# Substitutions in a minibinder against a CBS domain-containing protein

The binder covers a largely helical surface of a CBS domain-containing protein from Burkholderiales, where nonpolar side chains lie among arginines and aspartates. All structures and binding effects here are computed, not measured, and may be mistaken.

Target sequence: MTRVADVMTRDAVTLAPNETVRAAARMMDELNVGALPVCDGKRLVGMVTDRDIAVRAVSAGMDLESPVERIASEPVAWCFEDDDVNAVHDKMADRQIRRLPVVDNEKHLVGVVSLGDLATHEDGNMSSTLGAISSPSGPDRAH

Starting binder, 71 residues: SPDYEEGFEDHPEARAVFRRLVAATPGLDAQERLQEFFRRKLPVSPGLSDDTRRALMRFAIRYLLYVLDNQ

Predicted structure:
């Protein structure tokens, strides 16, 4: 059984809540990613995506020196480092989530997992997508 | 080629969508053009592949940075 900790990126770049929307956009461009975790110290408090920037900042006419906490997604979806890779992949595909923060039992960020990371390690096992949709199983679990 | 198009050579459809917007909006400055891009929902237009949609979003973010860097 492959665990999320076996495939996740451990040194993920994060944003503090008071960093600017402009800084978030630049980091997304430099890292070639569409989403970044928002952390208050070690604690995961949100996620900001390129869609959040587009819809909540640019289209709304927001000053892009505004803090990212104003546009970050809440509540935050996450998974745990000891979760099964196949279960997380199915949930991400089902909800169309491409990057998911990984936390420990204290909700401290320990990594980020992407669909690309999961697909690389599963080599075709993730080729099918079924239409089953489920709510998050608990308040301390993903979305 | 404009700086914000660098790195999108393998996404000709995404580049073409954005170039058509530029051609259709000669009276808009760069910031107004970016707002129009999102207002027209170009990154989520029906009939585009998921790869093209993601490339358009990356393109839009790079264009945003171009606008901010040249103010």
């Amino acid at each position: 059984m492959t665990r999320v900790a076996d495939v996740m990126t451990r040194d993920a770049v994060t944003l503090a809540p008071n960093e600017t929307v402009r800084a978030a956009a630049r980091m997304m461009d430099e890292l070639n990613v569409g989403a970044l975790p928002v952390c208050d110290g070690k604690r995961l408090v949100g996620m900001v995506t390129d869609r959040d920037i587009a819809v909540r900042a640019v289209s709304a006419g927001m000053d892009l020196e505004s803090p990212v906490e104003r546009i970050a997604s809440e509540p935050v979806a996450w998974c745990f480092e000891d979760d099964d890779v196949n279960a997380v992949h199915d949930k991400m595909a089902d909800r169309q989530i491409r990057r998911l923060p990984v936390v420990d039992n204290e909700k401290h960020l320990v990594g980020v997992v992407s669909l690309g990371d999961l697909a690389t390690h599963e080599d075709g096992n993730m080729s099918s997508t079924l239409g089953a949709i489920s709510s998050p199983s608990g308040p301390d679990r993903a979305h | 080629s404009p700086d914000y198009e660098e790195g999108f050579e393998d996404h000709p459809e995404a580049r073409a969508v954005f170039r058509r917007l530029v051609a259709a909006t000669p009276g808009l400055d760069a910031q107004e053009r970016l707002q129009e891009f999102f207002r027209r929902k170009l990154p989520v237009s029906p009939g585009l592949s998921d790869d093209t949609r993601r490339a358009l979003m990356r393109f839009a973010i790079r264009y945003l940075l171009y606008v901010l860097d040249n103010q």

The binder's second helix lays L34 and F38 against target V58. Its third helix presents a nonpolar stripe, M57, I61, L64, L65 and L68, beside which R62 and D69 form salt bridges to target D29 and R26. Substitutions always refer to the binder. Each candidate is compared with the baseline, the best design up to that point.

## 1. F38L/L65Y

Modelling F38L/L65Y suggests far poorer binding. In the baseline, F38 rests on target A54 and V58, and L65 on target A25, R26 and D29. The candidate cannot be placed reliably on the target. Shrinking one packed side chain and enlarging another may spoil the fit, but their effects cannot be separated.

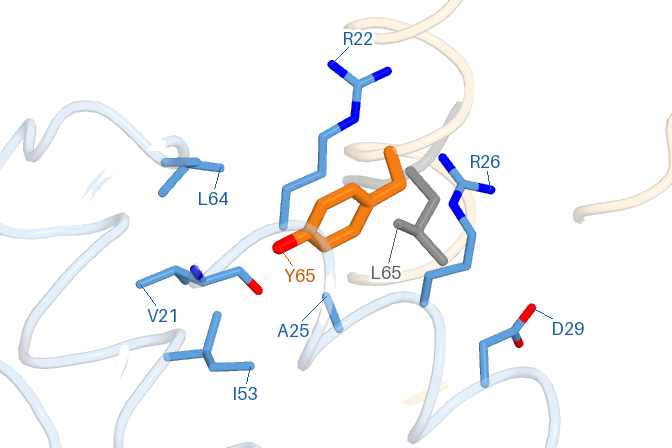
L65Y on the baseline pose near target A25, R26 and D29, with the old side chain gray, the new one orange and target residues blue. These views use one predicted model apiece and draw its polar contacts as dashes; the discussion ignores those that don't recur across predictions.

## 2. P43E/R58K

When P43E/R58K is introduced, the predicted complex is about as tight as before. Binder loop position 43 has no lasting target contact either way, and lysine preserves the arginine's hydrogen bond to target N32. Binder L42 gains a contact with target V55, but the baseline stands.

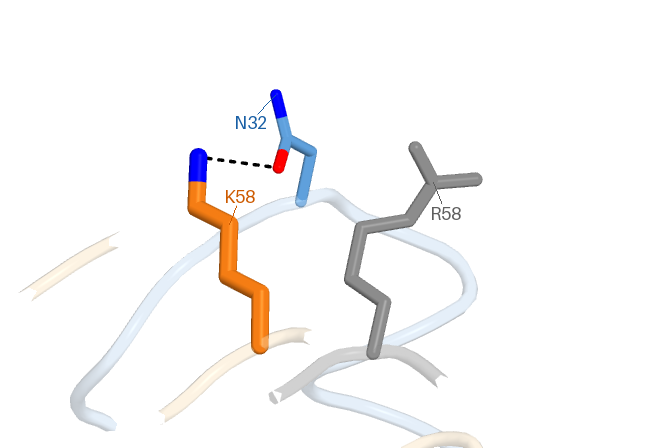
R58K beside target N32.

## 3. F38Y/M57L

With F38Y/M57L, predicted binding goes down. Y38 gives up the packing on target A54 and V58 and only grazes target S59, while L57 keeps target D50 but loses A54. The binder shifts, bringing its Q35 against target S59. An added hydroxyl and an added branch may each fit poorly around the target's alanine.

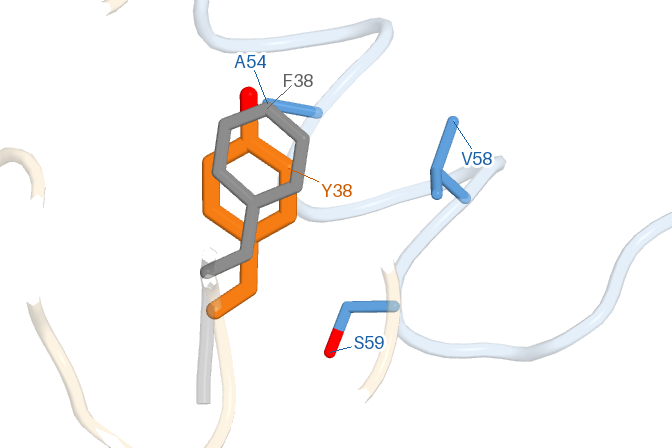
F38Y with target A54, V58 and S59.

## 4. P26A/Q35V

For P26A/Q35V, the predicted affinity rises. Binder position 26 makes no persistent target contact before or after. V35 brushes target V58 and G61, as the glutamine did, and now S59 too. These faint contacts do not explain the gain, although alanine generally suits a helix better than proline. Both substitutions enter the baseline.

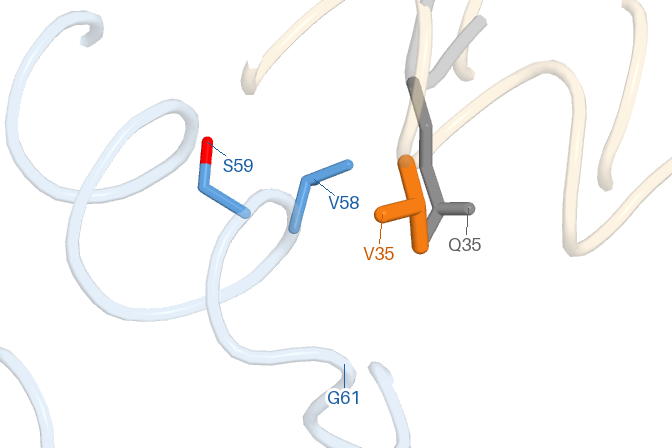
Q35V with target V58, S59 and G61.

## 5. R39E/M57I

The binder carrying R39E/M57I is predicted to fall far short of the baseline. R39 lay against target S59, which E39 hardly reaches. I57 adds target R51 to its contact with D50, but the pose moves, and binder I61, R62 and L64 lose packing on target D50, D29 and V58, respectively. One new contact seems poor compensation for a displaced helix.

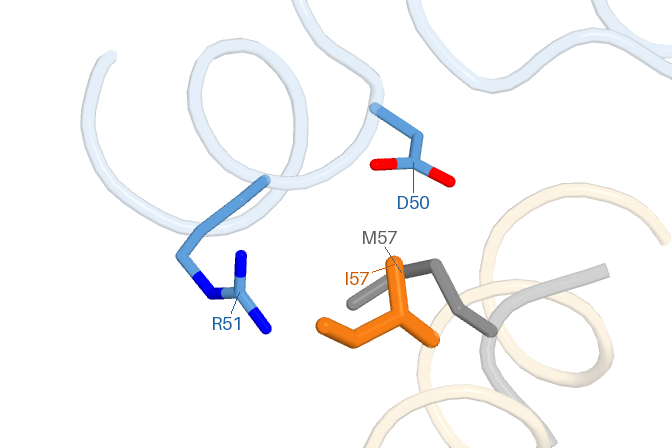
M57I with target D50 and R51.

## 6. F38S/D50L

The prediction for F38S/D50L is much worse. Binder position 50 has no stable target contact in either form. In a shifted pose, S38 touches target A54 and S59 and hydrogen-bonds to the A54 backbone, but F38's packing on target V58 and backbone hydrogen bond to S59 are gone. A small polar group probably cannot replace the ring's nonpolar surface.

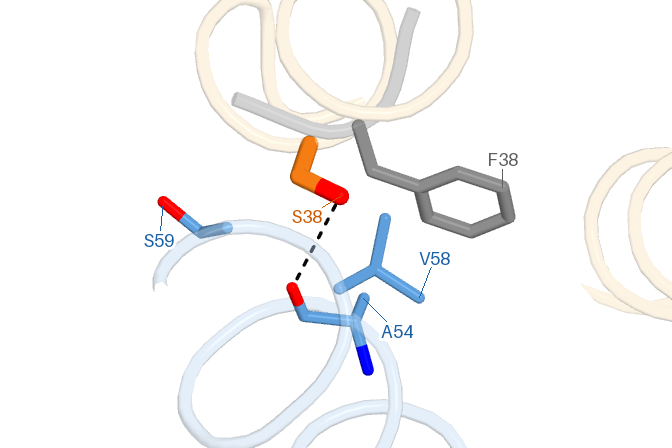
F38S with target A54, V58 and S59.

## 7. R58K/F59H

Modelling R58K/F59H suggests far better binding. K58 merely brushes target N32, to which the arginine was hydrogen-bonded, and binder position 59 has no regular target contact before or after. Binder M57 gains packing on target R51, which hardly explains so large a gain. R58K also appeared in the neutral candidate 2, hinting at an indirect effect of F59H, but neither is tested alone. Both join the baseline.

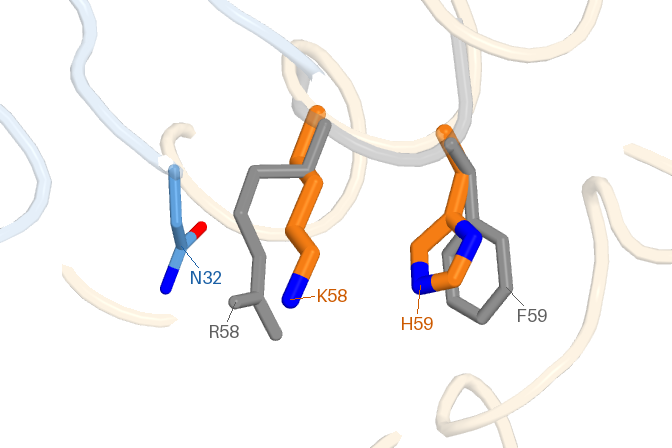
R58K/F59H, shown with target N32.

## 8. V44W/M57K

When V44W/M57K is introduced, the predicted complex is far weaker. Binder V44 rested on target R51, whereas W44 only skims target H143. M57 spanned target D50, R51 and A54, whereas K57 scarcely meets D50 despite their opposite charges. The binder slides into other contacts, losing F38's packing on target V58 and the hydrogen bonds from F38 and R39 to target S59. Added bulk or added charge could be responsible.

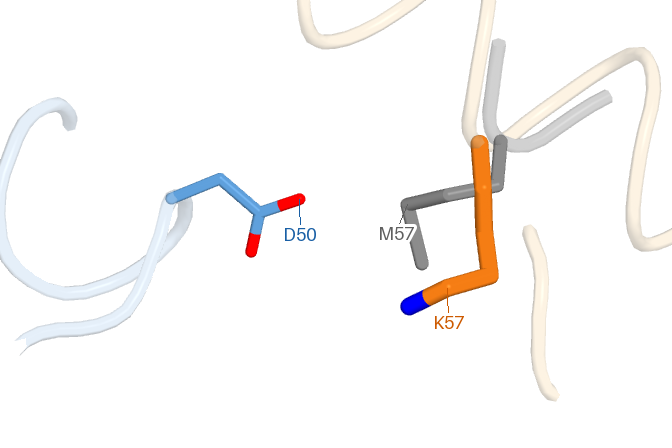
M57K near target D50, with the baseline binder laid onto the new pose.

## 9. K58D/L65Y

With K58D/L65Y, predicted binding drops sharply, and no dependable pose emerges. The substitutions reverse a charge beside target N32 and enlarge the side chain against target A25, R26 and D29. Both candidates containing L65Y lack a clear pose, suggesting that tyrosine is too bulky here, though each carries a second change.

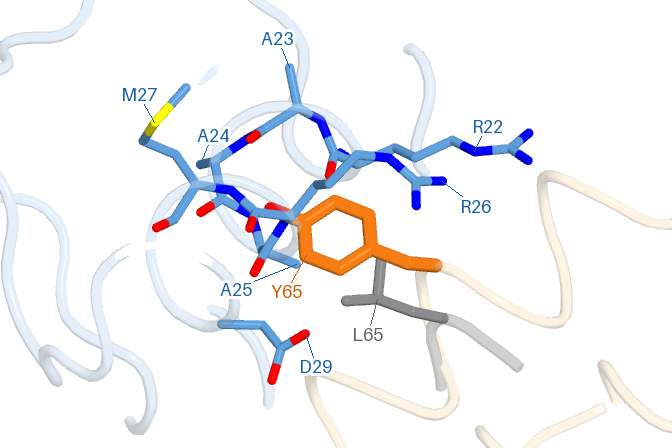
L65Y on the baseline pose, near target A25, R26 and D29.

## 10. M57K/L68E

For M57K/L68E, the predicted affinity falls steeply. K57 packs against target D50 alone. E68 keeps target L64 but loses the leucine's packing and backbone hydrogen bond with target R22. The pose shifts, and binder F38 and R39 lose the same contacts as in candidate 8. Opposite charges nearby apparently do not make up for lost nonpolar packing.

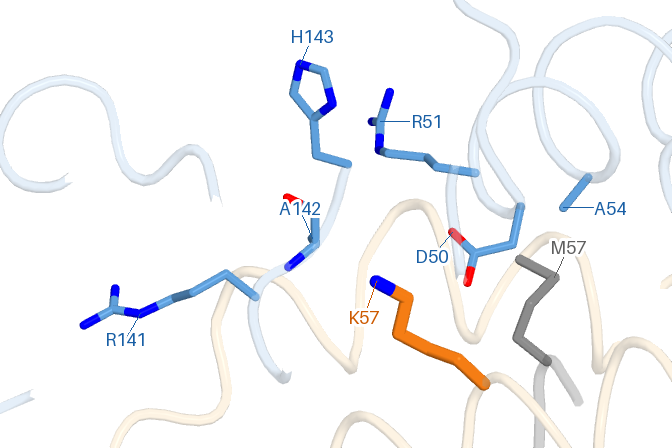
M57K with target D50, R51 and A54.

## 11. R54M/M57E

The binder carrying R54M/M57E is predicted to trail the baseline badly. M54 removes a like-charge approach to target R98, but also the packing against it. E57 trades the methionine's packing for a probably repulsive approach to target D50. Again the binder moves, and its F38 and R39 lose their hydrogen bonds to target S59.

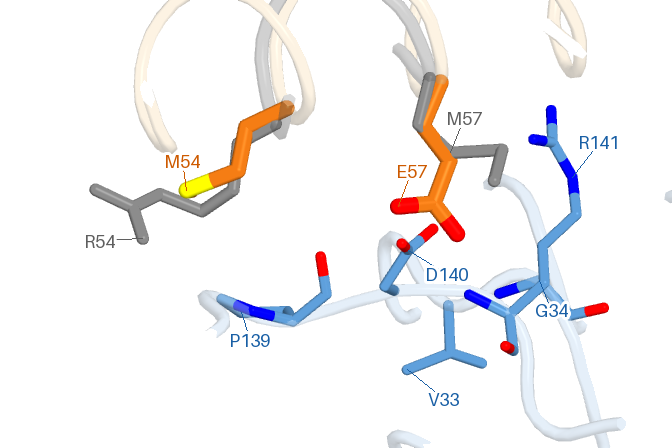
M57E/R54M near target V33, G34, D140 and R141, with the baseline binder laid onto the new pose.

## 12. F38I/L68F

The prediction for F38I/L68F is much worse. I38 still meets target A54 and V58, and F68 still meets target R22 and L64. However, their backbone hydrogen bonds to target S59 and R22 vanish as the pose shifts, and binder R39 stops packing on S59. Shape appears to matter as well as hydrophobicity.

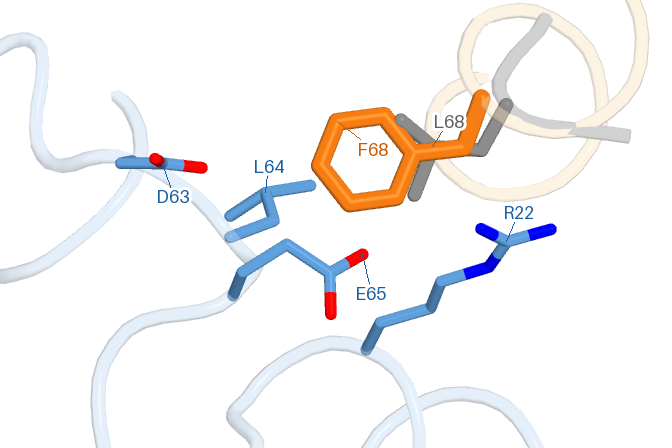
L68F with target R22 and L64.

## 13. L64T/D69F

Modelling L64T/D69F suggests far poorer binding, with no trustworthy placement. Binder L64 packed against target V58 and L64, and binder D69 paired with target R22 and R26. Threonine offers less nonpolar surface and phenylalanine cannot form salt bridges, so either loss could matter.

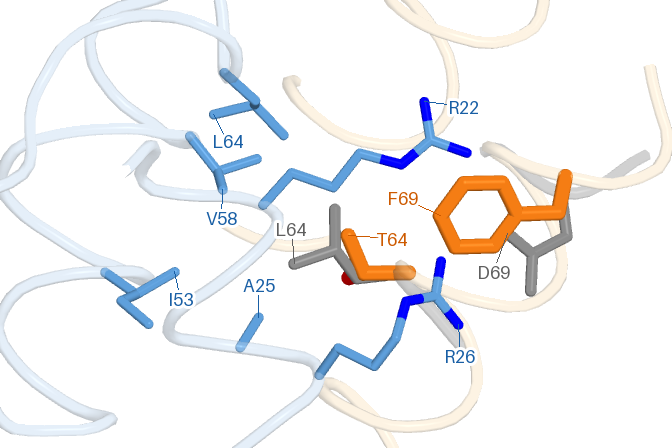
L64T/D69F on the baseline pose, near target R22, R26, V58 and L64.

## 14. R54P/L68I

When R54P/L68I is introduced, the predicted complex is much weaker. P54 loses contact with target R98 and may distort the third helix. I68 retains target L64 but lets go of target R22, whose salt bridge to binder D69 also breaks. Isoleucine branches closer to the backbone than leucine, which may keep it from R22.

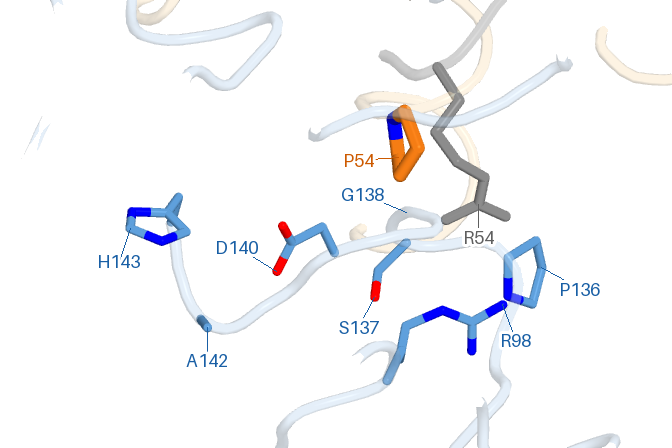
R54P with target R98 and residues between P136 and H143.

## 15. R39S/R54E

With R39S/R54E, predicted binding goes down. E54 turns the like-charge pairing with target R98 into a salt bridge. Meanwhile, S39 only grazes target S59, losing the arginine's packing and its hydrogen bond to that residue's backbone. This loss may outweigh the new bridge, but the pair does not show whether R54E itself helps.

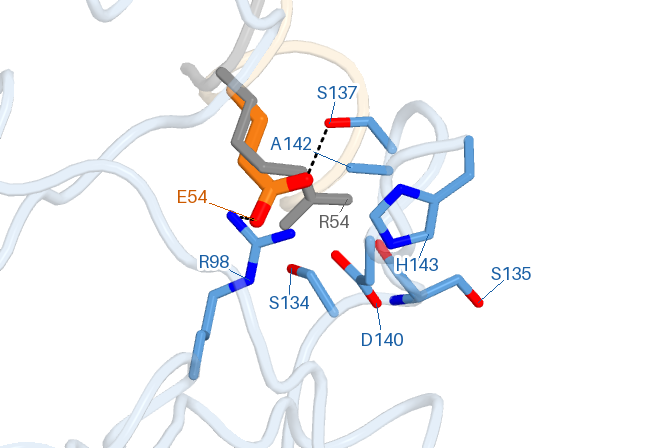
R54E with target R98 and residues between S134 and H143.

## 16. M57A/L65A

For M57A/L65A, the predicted affinity falls a long way. Each alanine keeps just one faint contact, A57 with target D50 and A65 with target D29. Binder L64 exchanges target L64 for A25, and binder R39 and L68 lose hydrogen bonds to target S59 and R22. The shortened side chains probably leave the interface underfilled.

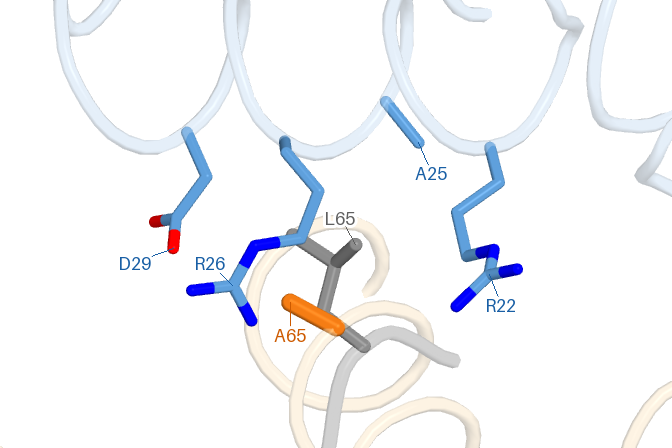
L65A with target R22, A25, R26 and D29.

## 17. K58P/D69E

The binder carrying K58P/D69E is predicted to bind far less well than the baseline. P58 loses a faint contact with target N32 and puts proline inside a helix. E69 bridges to target R26 but no longer to R22. Binder M57 also loses target R51, and binder L68 its hydrogen bond to R22. Helix distortion and the longer acid are both plausible causes.

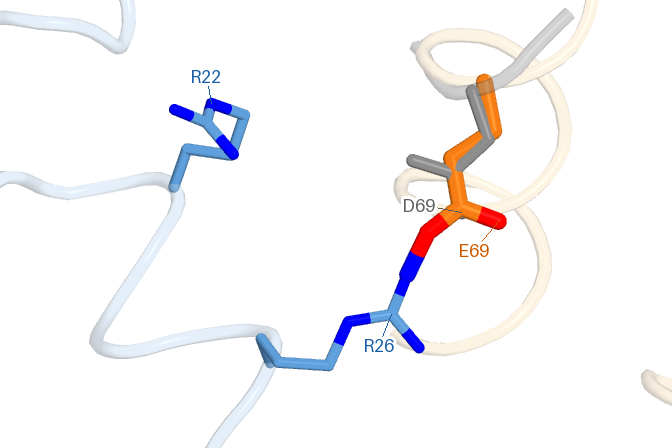
D69E with target R22 and R26.

## 18. V44E/I61Y

The prediction for V44E/I61Y is much worse, and the pose is uncertain. Binder V44 lay against target R51, while binder I61 sat on target A25, D50 and I53 in the middle of the stripe. Tyrosine may crowd that site, although the loop glutamate could also contribute.

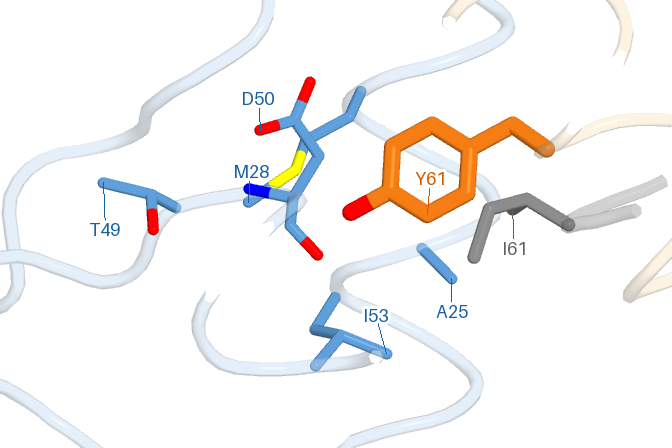
I61Y with target A25, D50 and I53.

## The resulting design

Candidate 7 is the best overall, carrying P26A/Q35V/R58K/F59H. Its interface is modelled with confidence, and it is predicted to bind far better than the starting design.

Final binder: SPDYEEGFEDHPEARAVFRRLVAATAGLDAQERLVEFFRRKLPVSPGLSDDTRRALMKHAIRYLLYVLDNQ

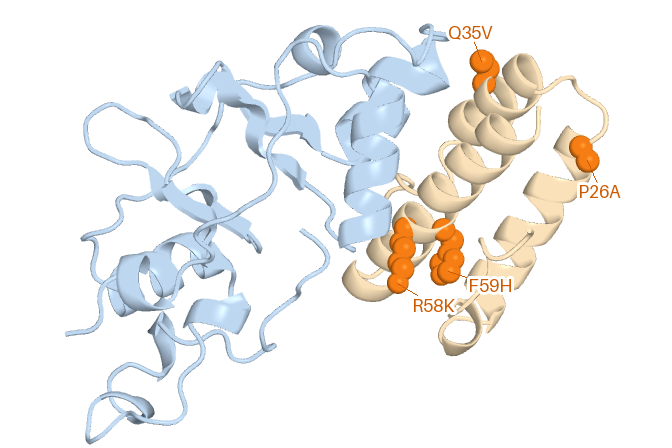
The final complex, with the target pale blue, the binder pale orange and side chains that differ from the start as orange spheres.

## What this target asks of a binder

Because substitutions come in pairs, each preference is an inference. The predictions favor a well-fitted aliphatic stripe on the binder: flexible, uncharged M57 over target D50, R51 and A54; I61 on target A25, D50 and I53; L64 on target V58 and L64; L65 on target A25, R26 and D29; and L68 on target R22 and L64. Alongside it, they favor the ring of binder F38 on target A54 and V58, and compact binder V44 against target R51.

The favored polar contacts are binder R39 reaching the backbone of target S59, binder R62 pairing with target D29, and the short acid of binder D69 bridging target R22 and R26. The best charge at binder position 54 remains unsettled.

The predictions argue against putting charges, aromatic rings or much smaller residues in the stripe, and against proline within the third helix. Even conservative replacements of binder F38, M57 and L68 appear only in poorer candidates. The predicted gains come from leaving these contacts in place and changing positions that touch the target lightly or not at all.